Side chains at the interface of a minibinder and an Smr domain-containing protein

Target, an Smr domain-containing protein from Mycoplasmatota (possibly just one domain of it): MRFKIDLHGYNVEQALSKLILGLFQAKEQDYDYLEIITGKGTGAMQVTVEQFLEDENLEYYIEREGCYIVNLSYYGDSDYID

Starting minibinder, 63 residues: MNEDEDAEIDLDADDGDDNREILKELIEFADKFAARKGNISDDMRRLLNKMMEKIERLLEKEN

Here is the predicted structure of the unmutated complex.
Amino acid sequence: MRFKIDLHGYNVEQALSKLILGLFQAKEQDYDYLEIITGKGTGAMQVTVEQFLEDENLEYYIEREGCYIVNLSYYGDSDYID
Amino acid sequence: MNEDEDAEIDLDADDGDDNREILKELIEFADKFAARKGNISDDMRRLLNKMMEKIERLLEKEN
């Protein structure tokens, strides 16, 4: 199941906050995928989302322009390394 | 039937407050996460630190 985050209508700062919150919620609820909707025609938002995902070492793919699907299967494993 | 005009006051409260709603959700979830027992993975701890940072920035913008 996919946890949906809709960033449409938010600025970059708000979008980052929504991404952080949604990622926590998705992992707490054991979702396997995160769906991020950025909208079309806003390169700054798309760069922001991609930068965030890369910083977190998350695997993702672009399902369509403005729609990111993030694989959460390996992220935030509770007994990982520490 | 003046209650519709009281709703307009609520709309004024909504007008600039996307940041407040986001801040409220961040604080609410951070409280839940901080109350959890046990170890937190490095990924989730890093994300929590980012969340706390965003909370601070949003609080500063409220000034």

The site centers on a target helix with a hydrophobic patch made of Ile20, Leu21, Leu23 and Phe24. Around it lie the target's Tyr10, Gln14 and Tyr75 and its charged Glu13, Lys18, Lys27, Glu28 and Glu56. The binder lays two helices across this surface. All structures and outcomes here are computed predictions, with no experimental check. Each mutant is built on the best design so far, called the baseline.

Met44Gln + Lys54Arg is predicted to bind more tightly than the starting design. Both positions are in helix 2. Gln44 keeps methionine's contact with target Phe24, gives up the others, and hydrogen bonds to target Glu28. Where Lys54 only grazes the surface, Arg54 forms a salt bridge with target Glu13 and lies against Leu16, Ser17 and Ile20. Either substitution could account for the gain, and both enter the baseline.

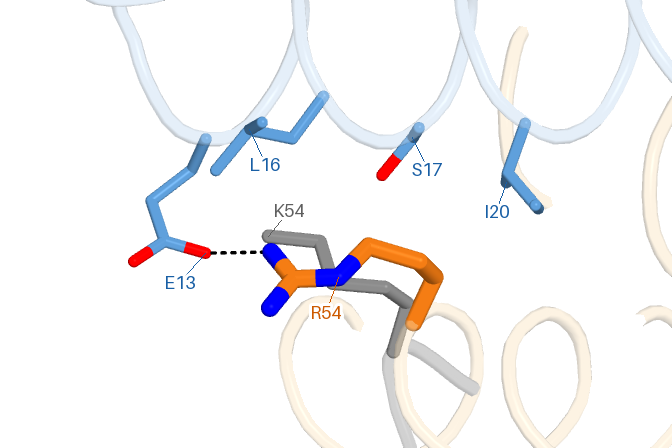
Lys54Arg beside target Glu13, Leu16, Ser17 and Ile20, with the old side chain gray, the new one orange and target residues blue. Only one of the repeated predictions is pictured each time, with dashes for its possible hydrogen bonds; the text follows the consensus of the predictions, so the two can differ.

Glu25Ile + Arg54Trp is predicted to bind far more weakly. No reliable pose emerges, so the new contacts are unknown. Hydrophobic side chains cannot replace the salt bridges from Glu25 to target Lys18 and from Arg54 to target Glu13, which may explain the loss.

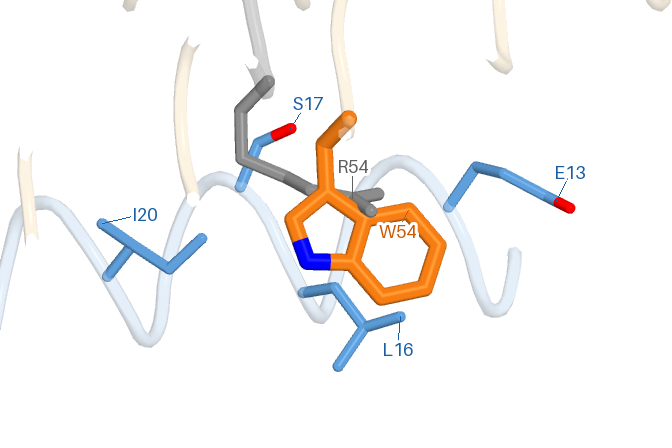
Arg54Trp with target Glu13, Leu16, Ser17 and Ile20.

With Asp15Glu + Asp17Arg + Asp18Lys in helix 1, predicted binding tightens. The binder's new Lys18 still rests on target Tyr10 and adds a hydrogen bond to the backbone of target Gly9. Glu15 repeats aspartate's bonds to target Asn11 and Gln14, and position 17 has no lasting contact either way. Lysine's longer reach is a plausible cause, and all three substitutions are kept.

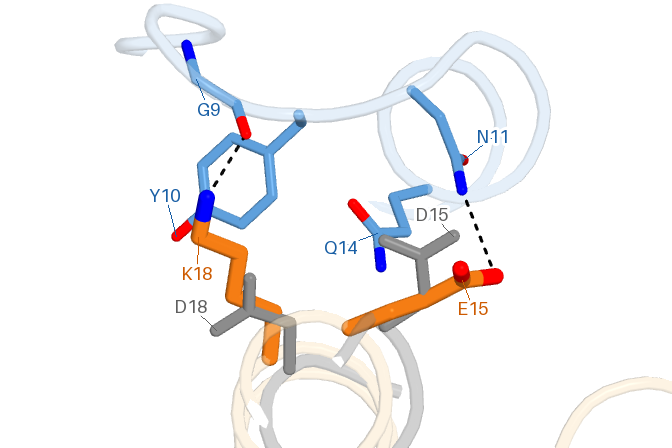
Asp18Lys and Asp15Glu with target Gly9, Tyr10, Asn11 and Gln14.

Leu26Ile + Phe29Leu + Lys61Arg is expected to bind much more weakly. In helix 1, Ile26 only brushes target Leu21, which leucine packs against, and Leu29 loses the ring's reach to target Gln25 and Glu28. The bond from Gln44 to target Glu28 also goes. Position 61 hardly engages the target before or after, so poorer packing by helix 1 seems the likelier cause.

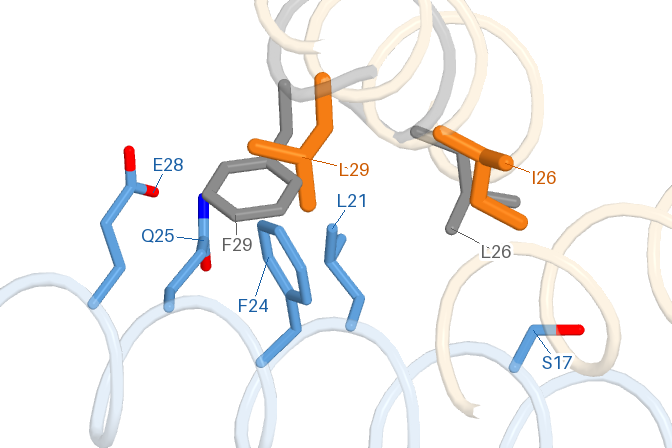
Phe29Leu and Leu26Ile with target Ser17, Leu21, Phe24, Gln25 and Glu28.

Phe29Val + Ile40Leu + Arg57Ile is predicted to bind more weakly. The smaller Val29 still meets target Leu21, Phe24 and Gln25 but misses Glu28, while Ile57 in helix 2 gives up a salt bridge to target Glu13. Loop position 40 has no stable contact, so the other two are the main suspects.

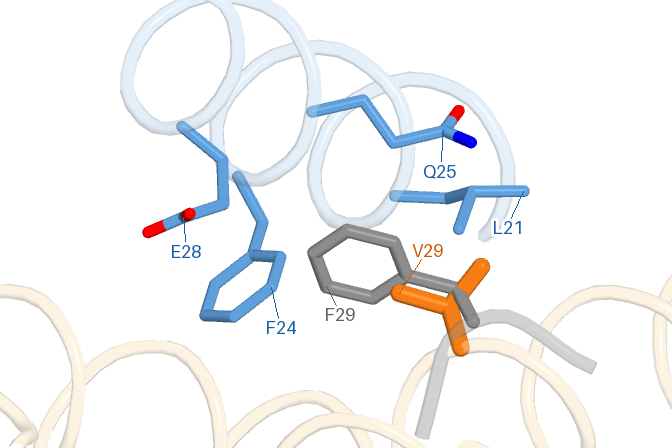
Phe29Val with target Leu21, Phe24, Gln25 and Glu28.

For Asp43Thr + Glu60Ala, the prediction is tighter binding. Near the start of helix 2, Asp43 has a salt bridge to target Lys27. Thr43 instead nestles against target Lys27, Tyr75 and Gly76 and hydrogen bonds with Asp79, including through the backbone. A small neutral hydroxyl side chain probably suits this acidic neighbor better than a carboxylate does. Position 60 stays off the interface, and both substitutions join the baseline.

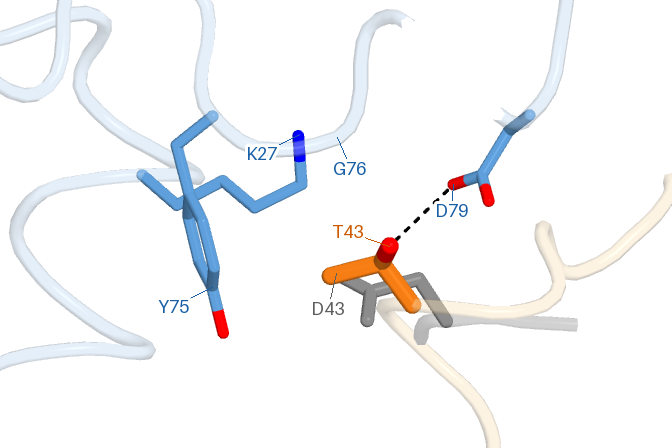
Asp43Thr with target Lys27, Tyr75, Gly76 and Asp79.

Phe33Lys + Arg57Ile is predicted to bind far more weakly. Phe33, in helix 1, lies against target Phe24 and Glu28. Lysine touches both and adds a salt bridge to that glutamate, but Gln44 loses its hydrogen bond to it. Ile57 also drops the bridge to target Glu13, so the new charge pair apparently cannot cover the losses.

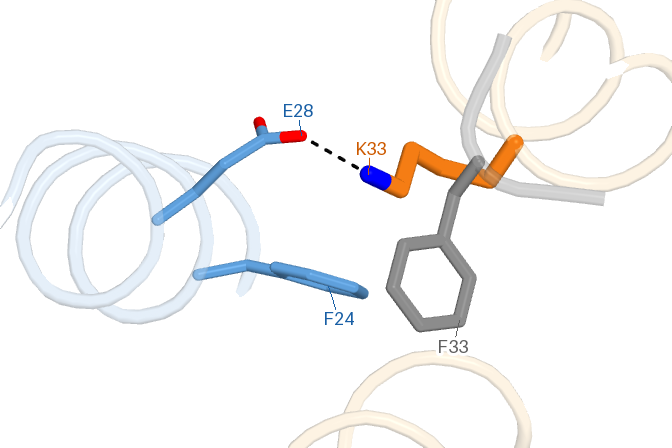
Phe33Lys with target Phe24 and Glu28.

Modelled binding is much weaker for Phe33Met + Leu47Trp + Leu48Ile. Leu47 in helix 2 sits on target Leu23 and Phe24, and tryptophan spreads further, hydrogen bonding to target Glu56 and Tyr75. Met33 and Ile48 still touch target Phe24. However, binder Glu25, Leu26 and Gln44 lose their contacts with target Lys18, Leu21 and Glu28, respectively. The bulky indole may gain local contacts by unseating the rest of the binder.

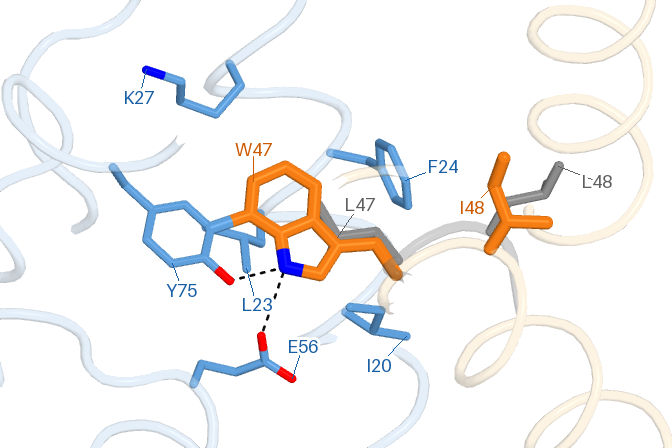
Leu47Trp and Leu48Ile with target Ile20, Leu23, Phe24, Lys27, Glu56 and Tyr75.

The mutant Asp12Thr + Phe33Lys is predicted to bind much more weakly. Position 12 has no regular partner on the target, which points toward Lys33. It again pairs with target Glu28 while Gln44 lets go, and Glu25 loses hold of target Lys18 and Leu21.

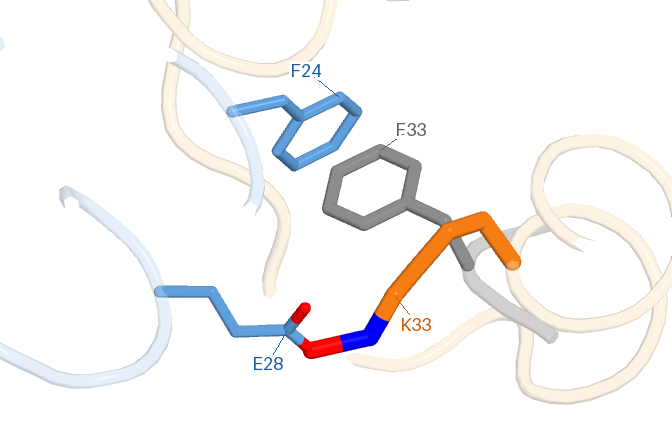
Phe33Lys beside target Phe24 and Glu28.

Glu28Pro + Phe33Lys brings a large drop in predicted binding. The binder's own Glu28 is off the interface, though proline there could strain helix 1. Lys33 once more takes over from Gln44 at the target's Glu28.

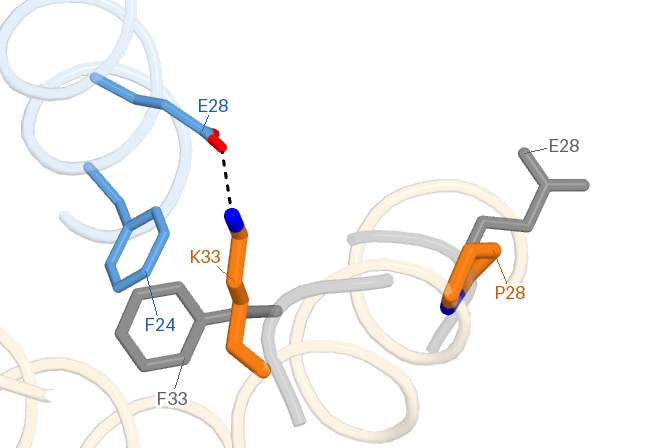
Binder substitutions Phe33Lys and Glu28Pro with target Phe24 and Glu28.

Ile9Glu + Lys32Glu is predicted to bind more weakly. Neither loop position 9 nor helix 1 position 32 holds a target contact before or after, so the contacts do not explain this result.

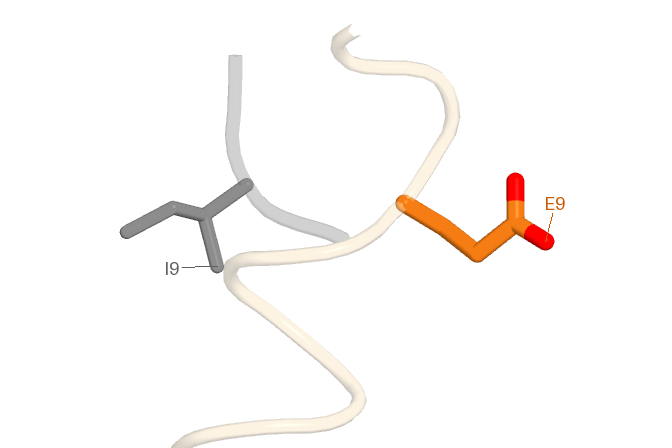
Ile9Glu, with the old binder laid onto the new pose and no target residue near enough to draw.

Combining Phe29Val + Phe33Lys + Arg57Ile weakens predicted binding. Val29 keeps the same neighbors, Lys33 pairs with target Glu28, and the bridges from binder positions 25 and 57 disappear. The drop is smaller than for Phe33Lys + Arg57Ile alone, perhaps because Gln44 keeps its hydrogen bond here, although it slips off target Phe24.

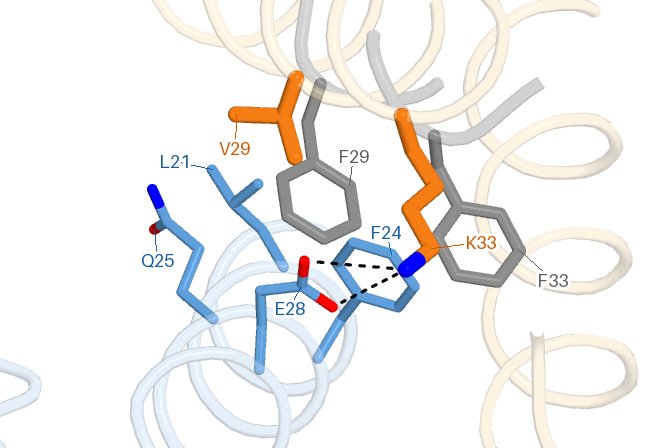
Phe29Val and Phe33Lys with target Leu21, Phe24, Gln25 and Glu28.

Ile9Glu + Phe33Lys is expected to bind far more weakly. Glu9 stays clear of the target, while Lys33 bridges to target Glu28 and the Gln44 bond is lost. Since Ile9Glu costs less when paired with Lys32Glu, replacing Phe33 looks like the heavier burden.

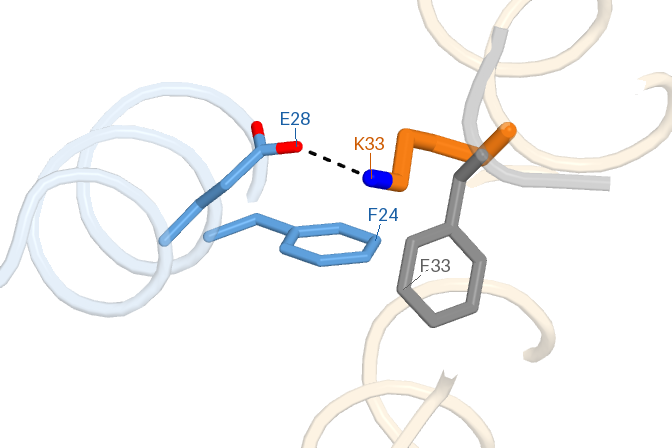
Phe33Lys next to target Phe24 and Glu28.

With Asn19Ile + Arg46Trp, the design is predicted to bind much more weakly. It cannot be placed on the target with confidence. The substitutions remove the groups behind a helix 1 hydrogen bond to target Gln14 and a helix 2 salt bridge to target Glu56, and either loss could matter.

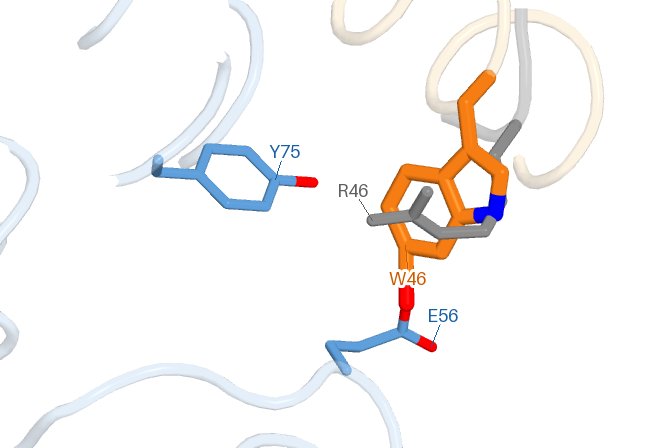
Arg46Trp with target Glu56 and Tyr75.

Predicted binding falls sharply with Glu25Tyr + Leu47Phe. Tyr25 loses the salt bridge to target Lys18 and only skims Leu21. Phe47 adds contact with target Tyr75, but neighboring binder Leu48 comes off target Phe24. Lost charge pairing and crowding are both plausible causes.

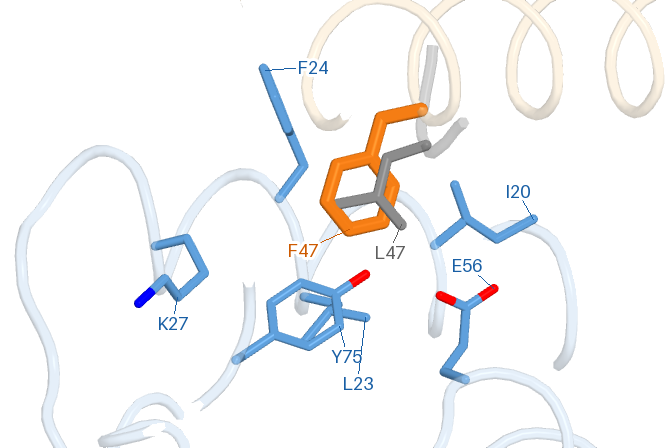
Leu47Phe with target Ile20, Leu23, Phe24, Lys27, Glu56 and Tyr75.

Phe33Lys + Asp42Lys + Arg57Ile is predicted to bind far more weakly. Asp42 in helix 2 sits near the like-charged target Asp79, but lysine there scarcely reaches it. Any relief seems outweighed by the loss of the Phe33 ring, the Arg57 bridge, the Gln44 hydrogen bond and Leu26's contact with target Leu21.

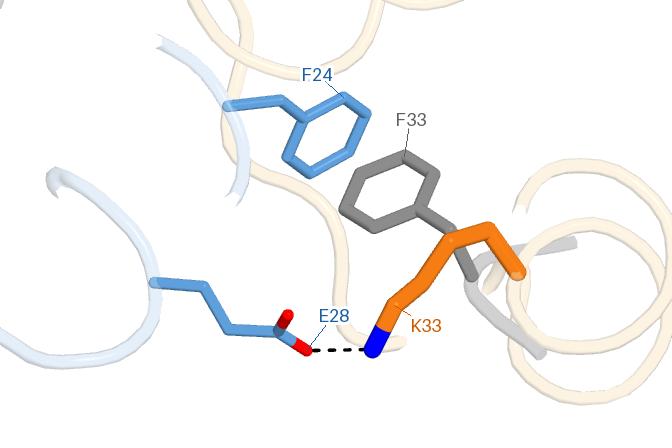
Phe33Lys and target residues Phe24 and Glu28.

For Phe33Lys + Asn49Arg + Met52Glu, computed binding is much weaker. Positions 49 and 52 in helix 2 make no lasting target contact. Lys33 again pairs with target Glu28 as the Gln44 bond vanishes, making it the likeliest cause, though it is never tested alone.

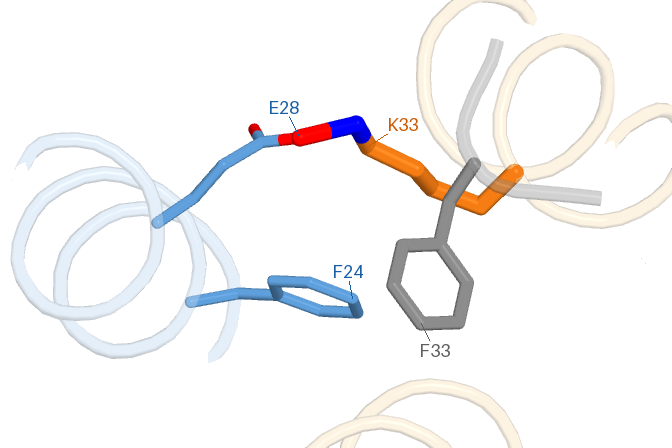
Phe33Lys shown with target Phe24 and Glu28.

The best design carries Asp15Glu + Asp17Arg + Asp18Lys + Asp43Thr + Met44Gln + Lys54Arg + Glu60Ala. It is predicted to bind far more tightly than the start, with a confidently modelled interface.

Final sequence: MNEDEDAEIDLDADEGRKNREILKELIEFADKFAARKGNISDTQRRLLNKMMERIERLLAKEN

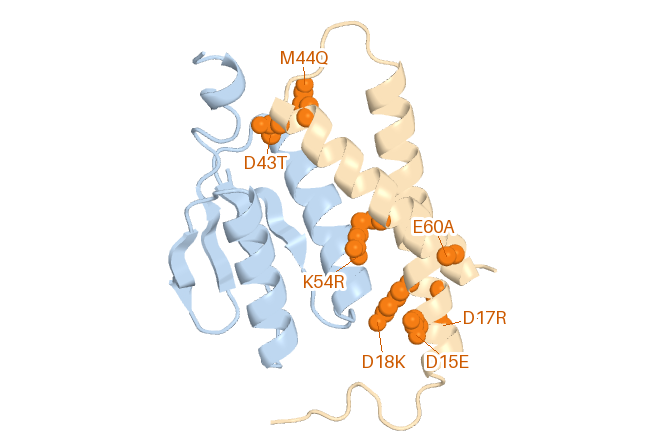
The whole final complex, with the target pale blue, the binder pale orange and side chains that differ from the start as orange spheres.

The predictions favor a hydrophobic center over target Ile20, Leu21, Leu23 and Phe24, with aromatic rings at binder positions 29 and 33, leucines at 26, 47 and 48, and methionine at 51. Binder Ile22 extends this packing toward target Tyr10. Because the substitutions come in groups, each single-position preference is an inference.

Around that center, they favor matched polar partners: Arg54 and Arg57 for target Glu13, Arg46 and Lys50 for target Glu56, and Glu25 for target Lys18. Hydrogen bonds complete the rim, from binder Lys18 to the target's Gly9 backbone, Asn19 to target Gln14, Thr43 to target Asp79 and Gln44 to target Glu28. The predictions disfavor lysine at binder position 33, smaller side chains at 29, aromatic bulk at 47, and hydrophobic replacements for the salt-bridging residues at 25, 46, 54 and 57.